Scientist: The target is a fungal peptidyl-prolyl cis-trans isomerase: MFKTTLTKPLTFKSARFFSTTPRAWGTKVFFNTSINGEKQPPITFELYDDVTPITAENFRVLCTGEKGVGYKGSIFHRIIPQFMLQGGDFETGKGYGGYSPTHNNDKFNDENFIKKHDRPGLLSMANAGPNTNGSQFFITTVPCPWLDGKHVVFGEVVDGFDVVKKIESCGTSSGTPSASVVIEESGEAEK

The starting design is a 63-residue minibinder: MKVDFTKEQIDAIFNAAVAQAESIMRDFGVDPKEDKSYPVENALRAFLGEYLFEQFEKAYEAQ

The two are predicted to dock like this:
């Protein structure tokens, strides 16, 4: 064990939810990405509509582009191996921009902190402090319990995590990607 | 393959990993003094890869 206080990552569990209601599962959305122009298989997410409906709807709308702005054509601008992939700055592509088209093209409050950063493949909101959610998000590649209570977890990767790992391999310790990683297409998946 | 780390290498690599972990935590709004789950191990894995990380961990524990 190292001299600083270290916690081994928790044993990761994949939770499967089966619902008997008319809505059998949460909203599904997808990214079709490219790495240096090479198209990848889709990444599919399930959003936690039942836990974070406001945050999930913001992400869905940005995936479809139905409000006139969204993730299509934007990049993963910050990729840190053994941490996360960050994107969603459709305004600048540099991490300074992005906003919520469902909240008057501004920022919105932290909805809740019910879901924890307890495994790889989670969707969480990037922010600039309390109640500053816009459009930027990250996908975890390791458990990040030190982010609990600071960033809103609102969904998870349900297919294409191998693509997430491939994108992660394009990262650097500074976060500047070693490849151009573009969200070529995004949208809502059929139920 | 076995790799020997000198004390100087262990100290330099560890200090770099701590600095990166603390920088990451601050960027995400977390005071490093408040959280017991430092991402130092993750930074070390990123710097070294899994094999060298395992060798480094053994060398670190032995000093």
């Amino acid at each position: 064990m190292f001299k600083t206080t270290l916690t081994k990552p928790l044993t990761f569990k994949s939770a499967r939810f089966f619902s008997t209601t008319p809505r059998a599962w949460g909203t599904k959305v997808f990214f079709n990405t490219s790495i240096n122009g090479e198209k990848q298989p889709p990444i599919t997410f399930e959003l936690y509509d039942d836990v974070t409906p406001i945050t999930a709807e913001n992400f869905r709308v940005l995936c479809t582009g139905e409000k006139g702005v969204g993730y299509k054509g934007s990049i993963f601008h910050r990729i840190i191996p053994q941490f996360m992939l960050q994107g969603g700055d459709f305004e600048t592509g540099k991490g300074y921009g992005g906003y919520s088209p469902t909240h008057n093209n501004d920022k919105f409050n932290d909805e809740n902190f019910i879901k924890k950063h307890d495994r790889p493949g989670l969707l969480s909101m990037a922010n600039a402090g309390p109640n500053t959610n816009g459009s930027q998000f990250f996908i975890t590649t390791v458990p990040c319990p030190w982010l609990d209570g600071k960033h809103v977890v609102f969904g998870e990767v349900v297919d294409g995590f191998d693509v997430v790992k491939k994108i992660e391999s394009c990262g650097t310790s500074s976060g500047t990607p070693s490849a151009s990683v573009v969200i070529e297409e995004s949208g809502e998946a059929e139920k | 393959m076995k790799v020997d780390f000198t004390k100087e290498q262990i100290d330099a690599i560890f200090n770099a990993a701590v600095a990166q972990a603390e920088s990451i935590m601050r960027d995400f709004g977390v005071d490093p003094k408040e959280d017991k789950s430092y991402p130092v191990e993750n930074a070390l894995r990123a710097f070294l890869g899994e094999y060298l990380f395992e060798q480094f961990e053994k060398a670190y524990e032995a000093q």

Where do they meet?

Colleague: On the binder's first helix, Phe28 sits in a largely hydrophobic pocket formed by target Phe83, Met84, Phe138, Leu147 and His151. Binder Asp27 pairs with target Arg78, and binder Gln20 hydrogen-bonds to the backbone of target Ser173. Binder Ile24, Met25, Val30 and Pro39 gather around target Trp146, while the second helix runs past target Pro81 and Gln82. All structures and binding effects here are predicted by computer, not measured in a laboratory.

Scientist: Call the best design so far the parent. What does swapping binder Asp27 to Glu do?

Colleague: The mutant is predicted to bind more weakly. Asp27 forms a salt bridge with target Arg78, and Glu keeps the charge but adds a methylene. The extra reach may suit that pairing poorly, though the mutant's placement is too uncertain to tell.

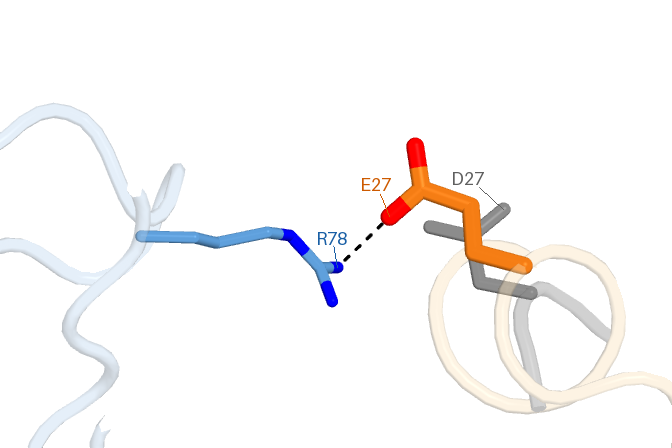
Binder Asp27 to Glu beside target Arg78, with the old side chain gray, the new one orange and the target blue. In every panel, a dashed line is a polar contact in that particular model; the text follows the consensus of the predictions, so the two can differ.

Scientist: What about Met25 to Arg, Tyr38 to Gln and Pro39 to Ala?

Colleague: Predicted binding is much weaker. Met25 and Pro39 both lie against target Trp146, while Tyr38 has no lasting contact. Adding a charge and removing a ring could spoil the nonpolar cover around that indole, but no reliable pose emerges and the swaps cannot be separated.

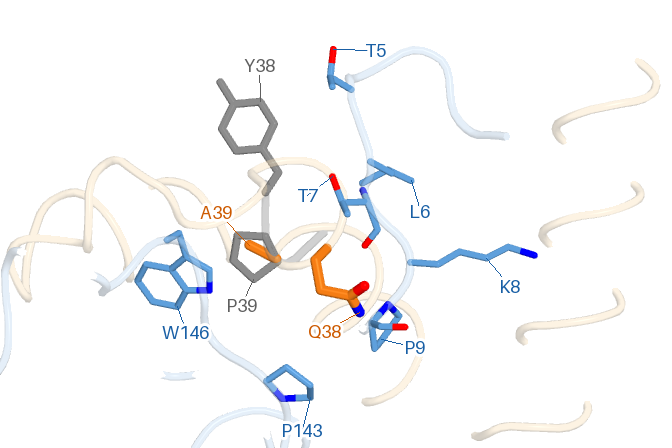
Binder Tyr38 to Gln and Pro39 to Ala, overlaid on the parent's pose near target Pro143 and Trp146.

Scientist: And Val30 to Glu with Asn42 to Thr?

Colleague: This pair is expected to bind much more weakly. Val30, in the loop after the first helix, touches target Trp146 and Lys150, and Asn42 meets target Gln82. The new contacts are unclear. A carboxylate may be costly beside the indole, and the branched Thr may fit the second helix poorly.

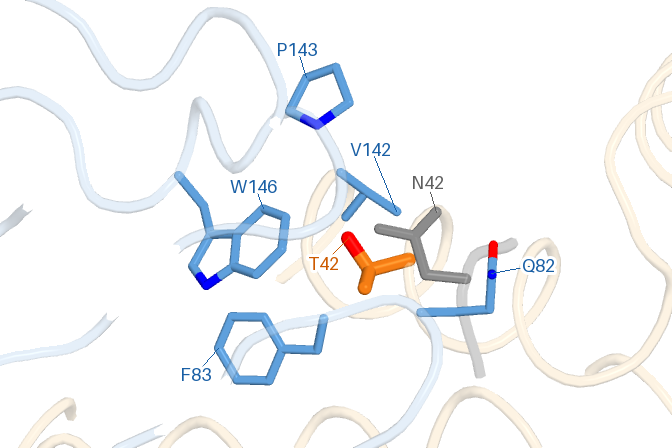
Binder Asn42 to Thr near target Gln82, Phe83 and Trp146.

Scientist: How do Phe28 to His, Glu34 to Gln and Ser37 to Leu fare?

Colleague: They give much weaker predicted binding. In the parent, Glu34 has no regular partner and Ser37 only grazes target Pro145 and Trp146, whereas Phe28 fills the pocket. The smaller, more polar His is the natural suspect, although that is an inference from a combined mutant with no dependable pose.

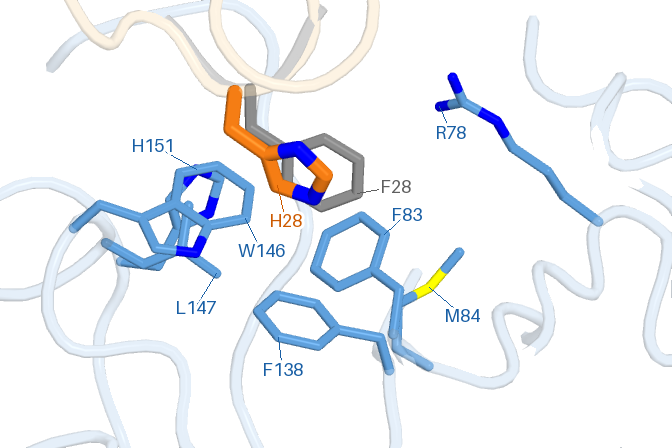
Binder Phe28 to His, overlaid on the parent's pose among target Phe83, Met84, Phe138 and His151.

Scientist: Suppose Asp27 to Glu comes with Phe53 to Tyr and Gln63 to His.

Colleague: That mutant is predicted to bind more weakly. Phe53 in the third helix and Gln63 at the end of the chain make no consistent target contact. The mutant's geometry is unresolved, but the result resembles Glu27 alone, again suggesting a disturbed bridge to target Arg78.

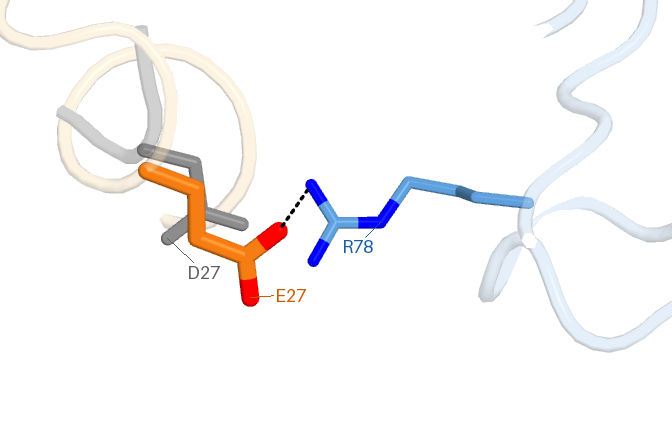
Binder Asp27 to Glu next to target Arg78.

Scientist: What does Asn42 to Phe do alone?

Colleague: It weakens predicted binding. The small amide of Asn42 rests against target Gln82, and a bulky nonpolar ring may be a poor match for that polar neighbor. Where the ring would settle is uncertain.

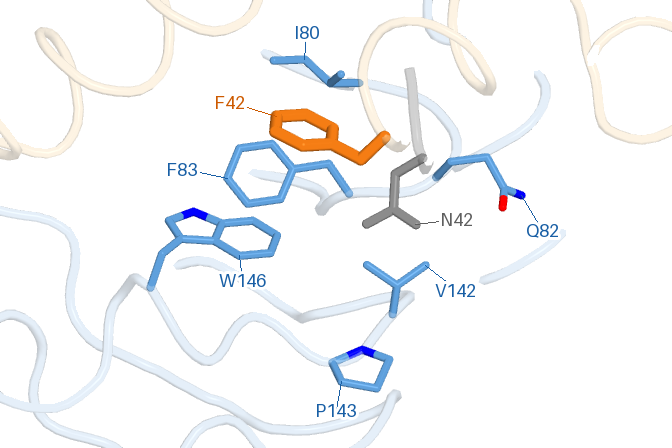
Binder Asn42 to Phe near target Gln82, Phe83 and Val142.

Scientist: And Phe28 to Leu with Val40 to Tyr?

Colleague: The mutant is modelled to bind much more weakly. Val40 has no persistent target contact, while Phe28 occupies the pocket. Leu stays hydrophobic but lacks the broad, flat ring, so shape may matter there too. Without a trustworthy pose, harm from Tyr40 remains possible.

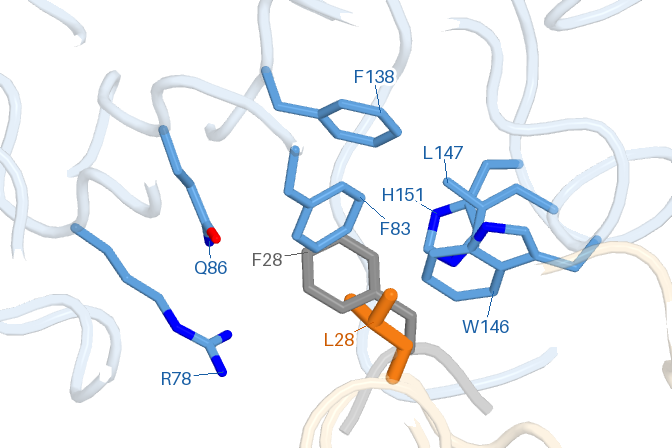
Binder Phe28 to Leu, overlaid on the parent's pose among target Phe83, Phe138, Leu147 and His151.

Scientist: What happens with Ala46 to Leu?

Colleague: It is predicted to bind much more tightly and becomes the parent. Ala46, on the second helix, touches target Pro81 and Gln82. Leu keeps both and also reaches target Ser173 as the binder shifts position. This swap stands alone, so the gain is its own, probably because the longer side chain fills space between those target loops that a methyl leaves open.

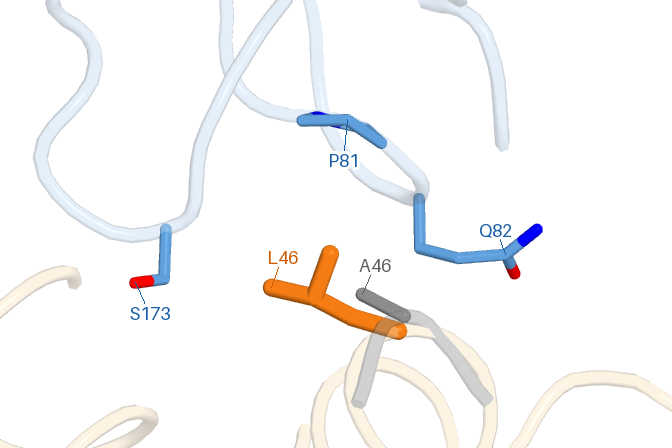
Binder Ala46 to Leu with target Pro81, Gln82 and Ser173.

Scientist: On that parent, what about Phe14 to Tyr, Asp35 to Asn and Ser37 to Glu?

Colleague: Predicted binding tightens, and all three carry forward. Phe14 on the first helix touches target Phe2, but Tyr has no settled partner. In the loop, Asn35 only brushes target Trp146, where Asp lies against it. Glu37 skims target Pro145 and Trp146, where Ser skims just the latter. These contacts do not explain the gain.

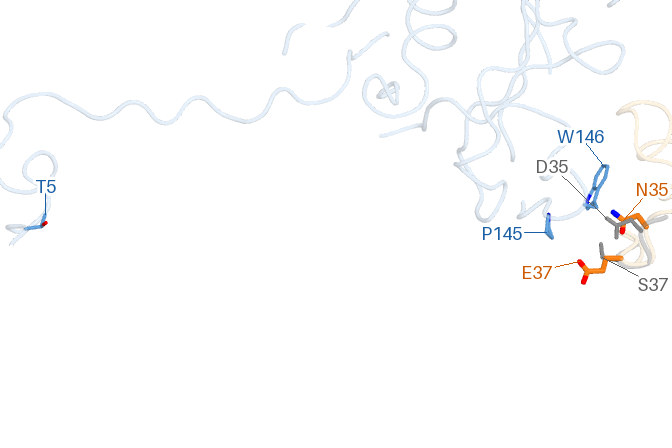
Binder Ser37 to Glu and Asp35 to Asn near target Pro145 and Trp146.

Scientist: How about Ile24 to Phe?

Colleague: That single swap is predicted to make binding much weaker. Ile24 nestles against target Phe83 and Trp146, at the edge of the pocket. The mutant cannot be placed reliably, but since both side chains are hydrophobic, crowding by the larger, rigid ring is a plausible cause.

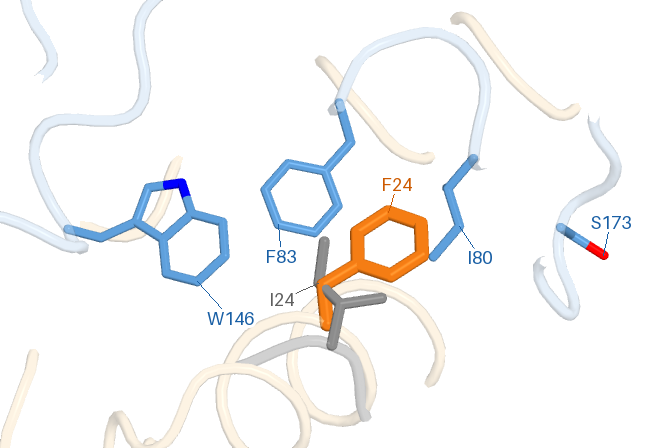
Binder Ile24 to Phe, overlaid on the parent's pose near target Ile80, Phe83 and Trp146.

Scientist: And Ala16 to Arg with Tyr38 to Glu?

Colleague: This mutant is expected to bind more tightly, so it is the new parent. Position 16 on the first helix has no regular target contact before or after. Glu38 on the second helix rests on target Pro145, a contact Tyr does not hold. That may help, though Arg16 could contribute indirectly.

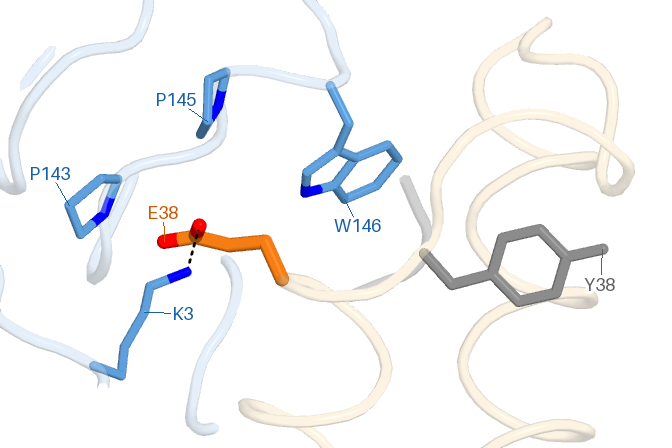
Binder Tyr38 to Glu near target Pro145 and Trp146, with the old binder overlaid on the new pose.

Scientist: What comes of Asn42 to Pro, Phe47 to Val and Glu61 to Gln?

Colleague: Binding is computed to be much weaker. Pro42 still meets target Gln82, Val47 loses Phe's faint touch on target Ser173, and position 61 stays unengaged. The binder moves: its loop gains contacts with target Lys150 and Trp146, including a hydrogen bond, but Gln20 no longer packs against target Ser173 and Glu38 leaves target Pro145. Proline lacks the backbone hydrogen a helix uses, so it may distort the second helix, though it is not isolated here.

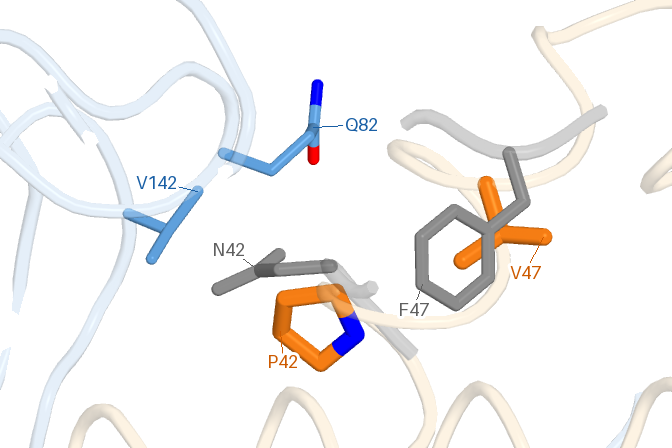
Binder Asn42 to Pro and Phe47 to Val near target Gln82 and Val142, with the old binder overlaid on the new pose.

Scientist: Take Phe28 to Ala together with Asn42 to Phe.

Colleague: The prediction is much weaker binding. Ala removes the ring from the pocket, while Phe42 repeats a swap beside target Gln82 that is unfavorable alone in the starting design. No clear pose results, but an emptied pocket would plausibly account for the larger loss.

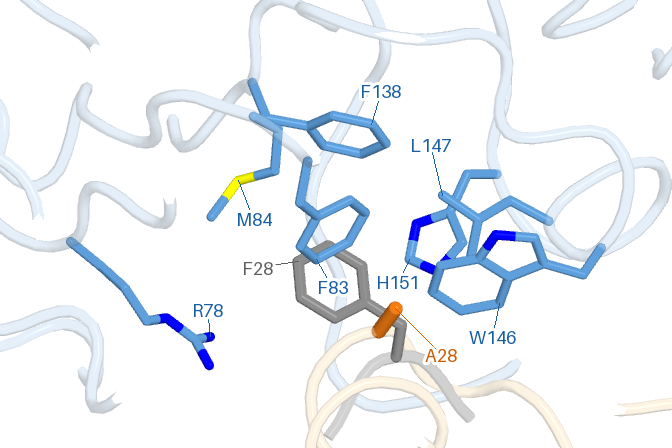
Binder Phe28 to Ala, overlaid on the parent's pose among target Phe83, Met84, Phe138 and Leu147.

Scientist: What about Glu38 to Gln?

Colleague: Predicted binding is about the same, and the parent keeps Glu. Gln leans on target Trp146 instead of Pro145, and binder Glu34 gains a salt bridge to target Lys150. The negative charge at position 38 therefore seems dispensable, unless the new contacts offset its loss.

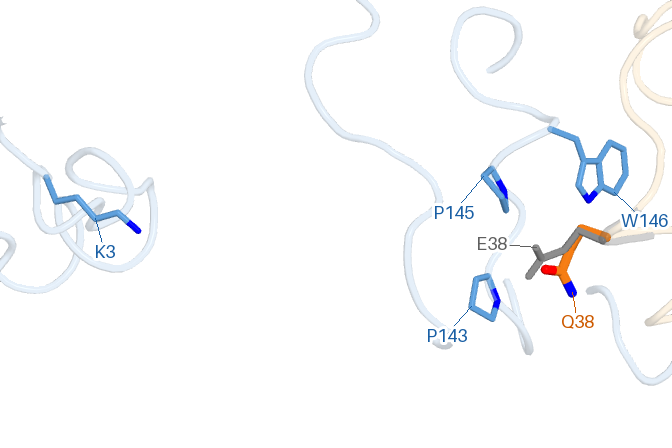
Binder Glu38 to Gln near target Pro143, Pro145 and Trp146.

Scientist: And Glu57 to Val with Glu61 to Phe?

Colleague: The mutant is expected to bind about as tightly as the parent, and neither swap is kept. Both glutamates sit on the third helix without a stable target partner. Val57 finds none either, while Phe61 reaches target Leu6, a contact outside the main site that brings no evident benefit.

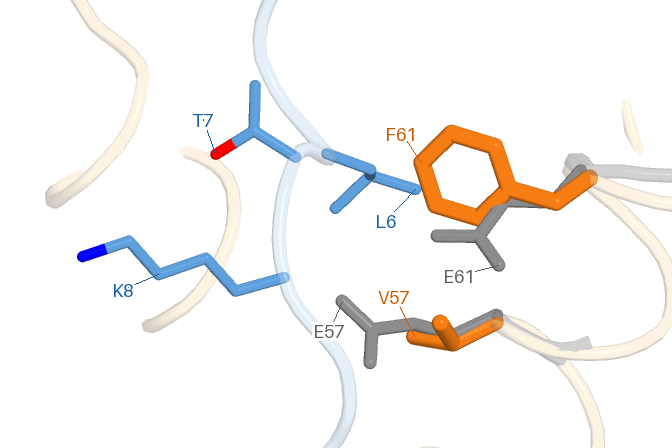
Binder Glu61 to Phe and Glu57 to Val near target Leu6, Thr7 and Lys8, with the old binder overlaid on the new pose.

Scientist: How does Glu61 to Tyr compare?

Colleague: It leaves predicted binding essentially unchanged, so the parent stays. Neither side chain holds on to the target. The bridge from binder Glu34 to target Lys150 appears here too, a reminder that an extra salt bridge need not improve a design.

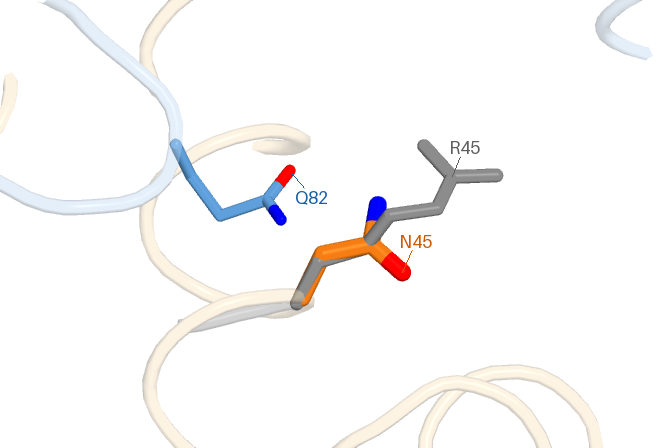
Binder Glu61 to Tyr with target Met1.

Scientist: What about Met25 to Glu with Arg45 to Asn?

Colleague: Together they are predicted to bind much more weakly. Met25 covers part of target Trp146, and Arg45 lies along target Gln82. The mutant's contacts are uncertain. Either charge at position 25 accompanies a large loss, suggesting a need for nonpolar surface, but Asn45 may also be too short.

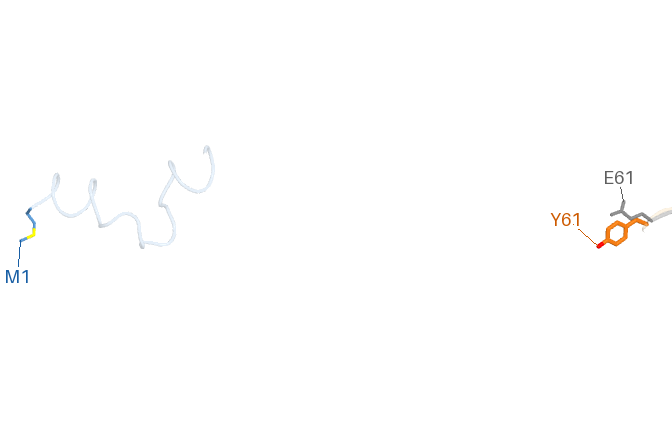
Binder Arg45 to Asn, overlaid on the parent's pose beside target Gln82.

Scientist: And Asp27 to Asn, Pro39 to Gly and Arg45 to Asn?

Colleague: Modelled binding is much weaker. The parent's residues meet target Arg78, Trp146 and Gln82, respectively. Neutral Asn27 cannot form a salt bridge, Gly39 has no ring to offer, and Asn45 has less reach. With no reliable pose, any or all could be responsible.

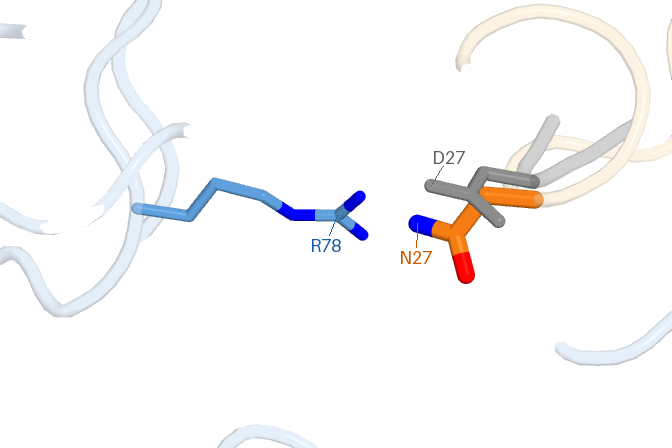
Binder Asp27 to Asn, overlaid on the parent's pose beside target Arg78.

Scientist: Which design comes out best overall?

Colleague: The one carrying Phe14 to Tyr, Ala16 to Arg, Asp35 to Asn, Ser37 to Glu, Tyr38 to Glu and Ala46 to Leu. It is predicted to bind much more tightly than the start, with a confidently modelled interface.

Its sequence is: MKVDFTKEQIDAIYNRAVAQAESIMRDFGVDPKENKEEPVENALRLFLGEYLFEQFEKAYEAQ

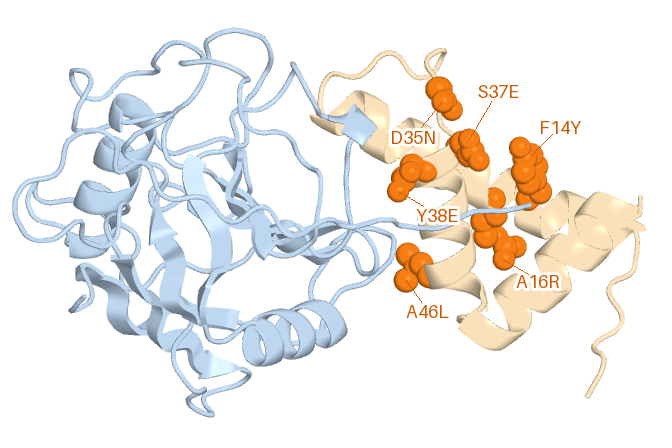
The final complex, with the target pale blue, the binder pale orange and side chains that differ from the start as orange spheres.

Scientist: So what does this target want from a binder?

Colleague: The predictions favor Phe at binder position 28 for the hydrophobic pocket, with a backbone hydrogen bond to target His151. They favor the short, charged Asp27 opposite target Arg78, and a nonpolar collar of Ile24, Met25, Val30 and Pro39 around target Trp146. The clearest gain comes from Leu46, spanning target Pro81, Gln82 and Ser173. The best design also keeps Gln20 against target Ser173 and Asn42 and Arg45 along target Gln82, while position 38 accepts Glu or Gln.

They disfavor Phe at 24 or 42 and the longer Glu at 27. Combined mutants also caution against replacing Phe28, placing charge at 25 or 30, shrinking Pro39 or Arg45, and putting proline at 42. Hydrophobic swaps at 57 and 61 on the third helix bring no predicted gain.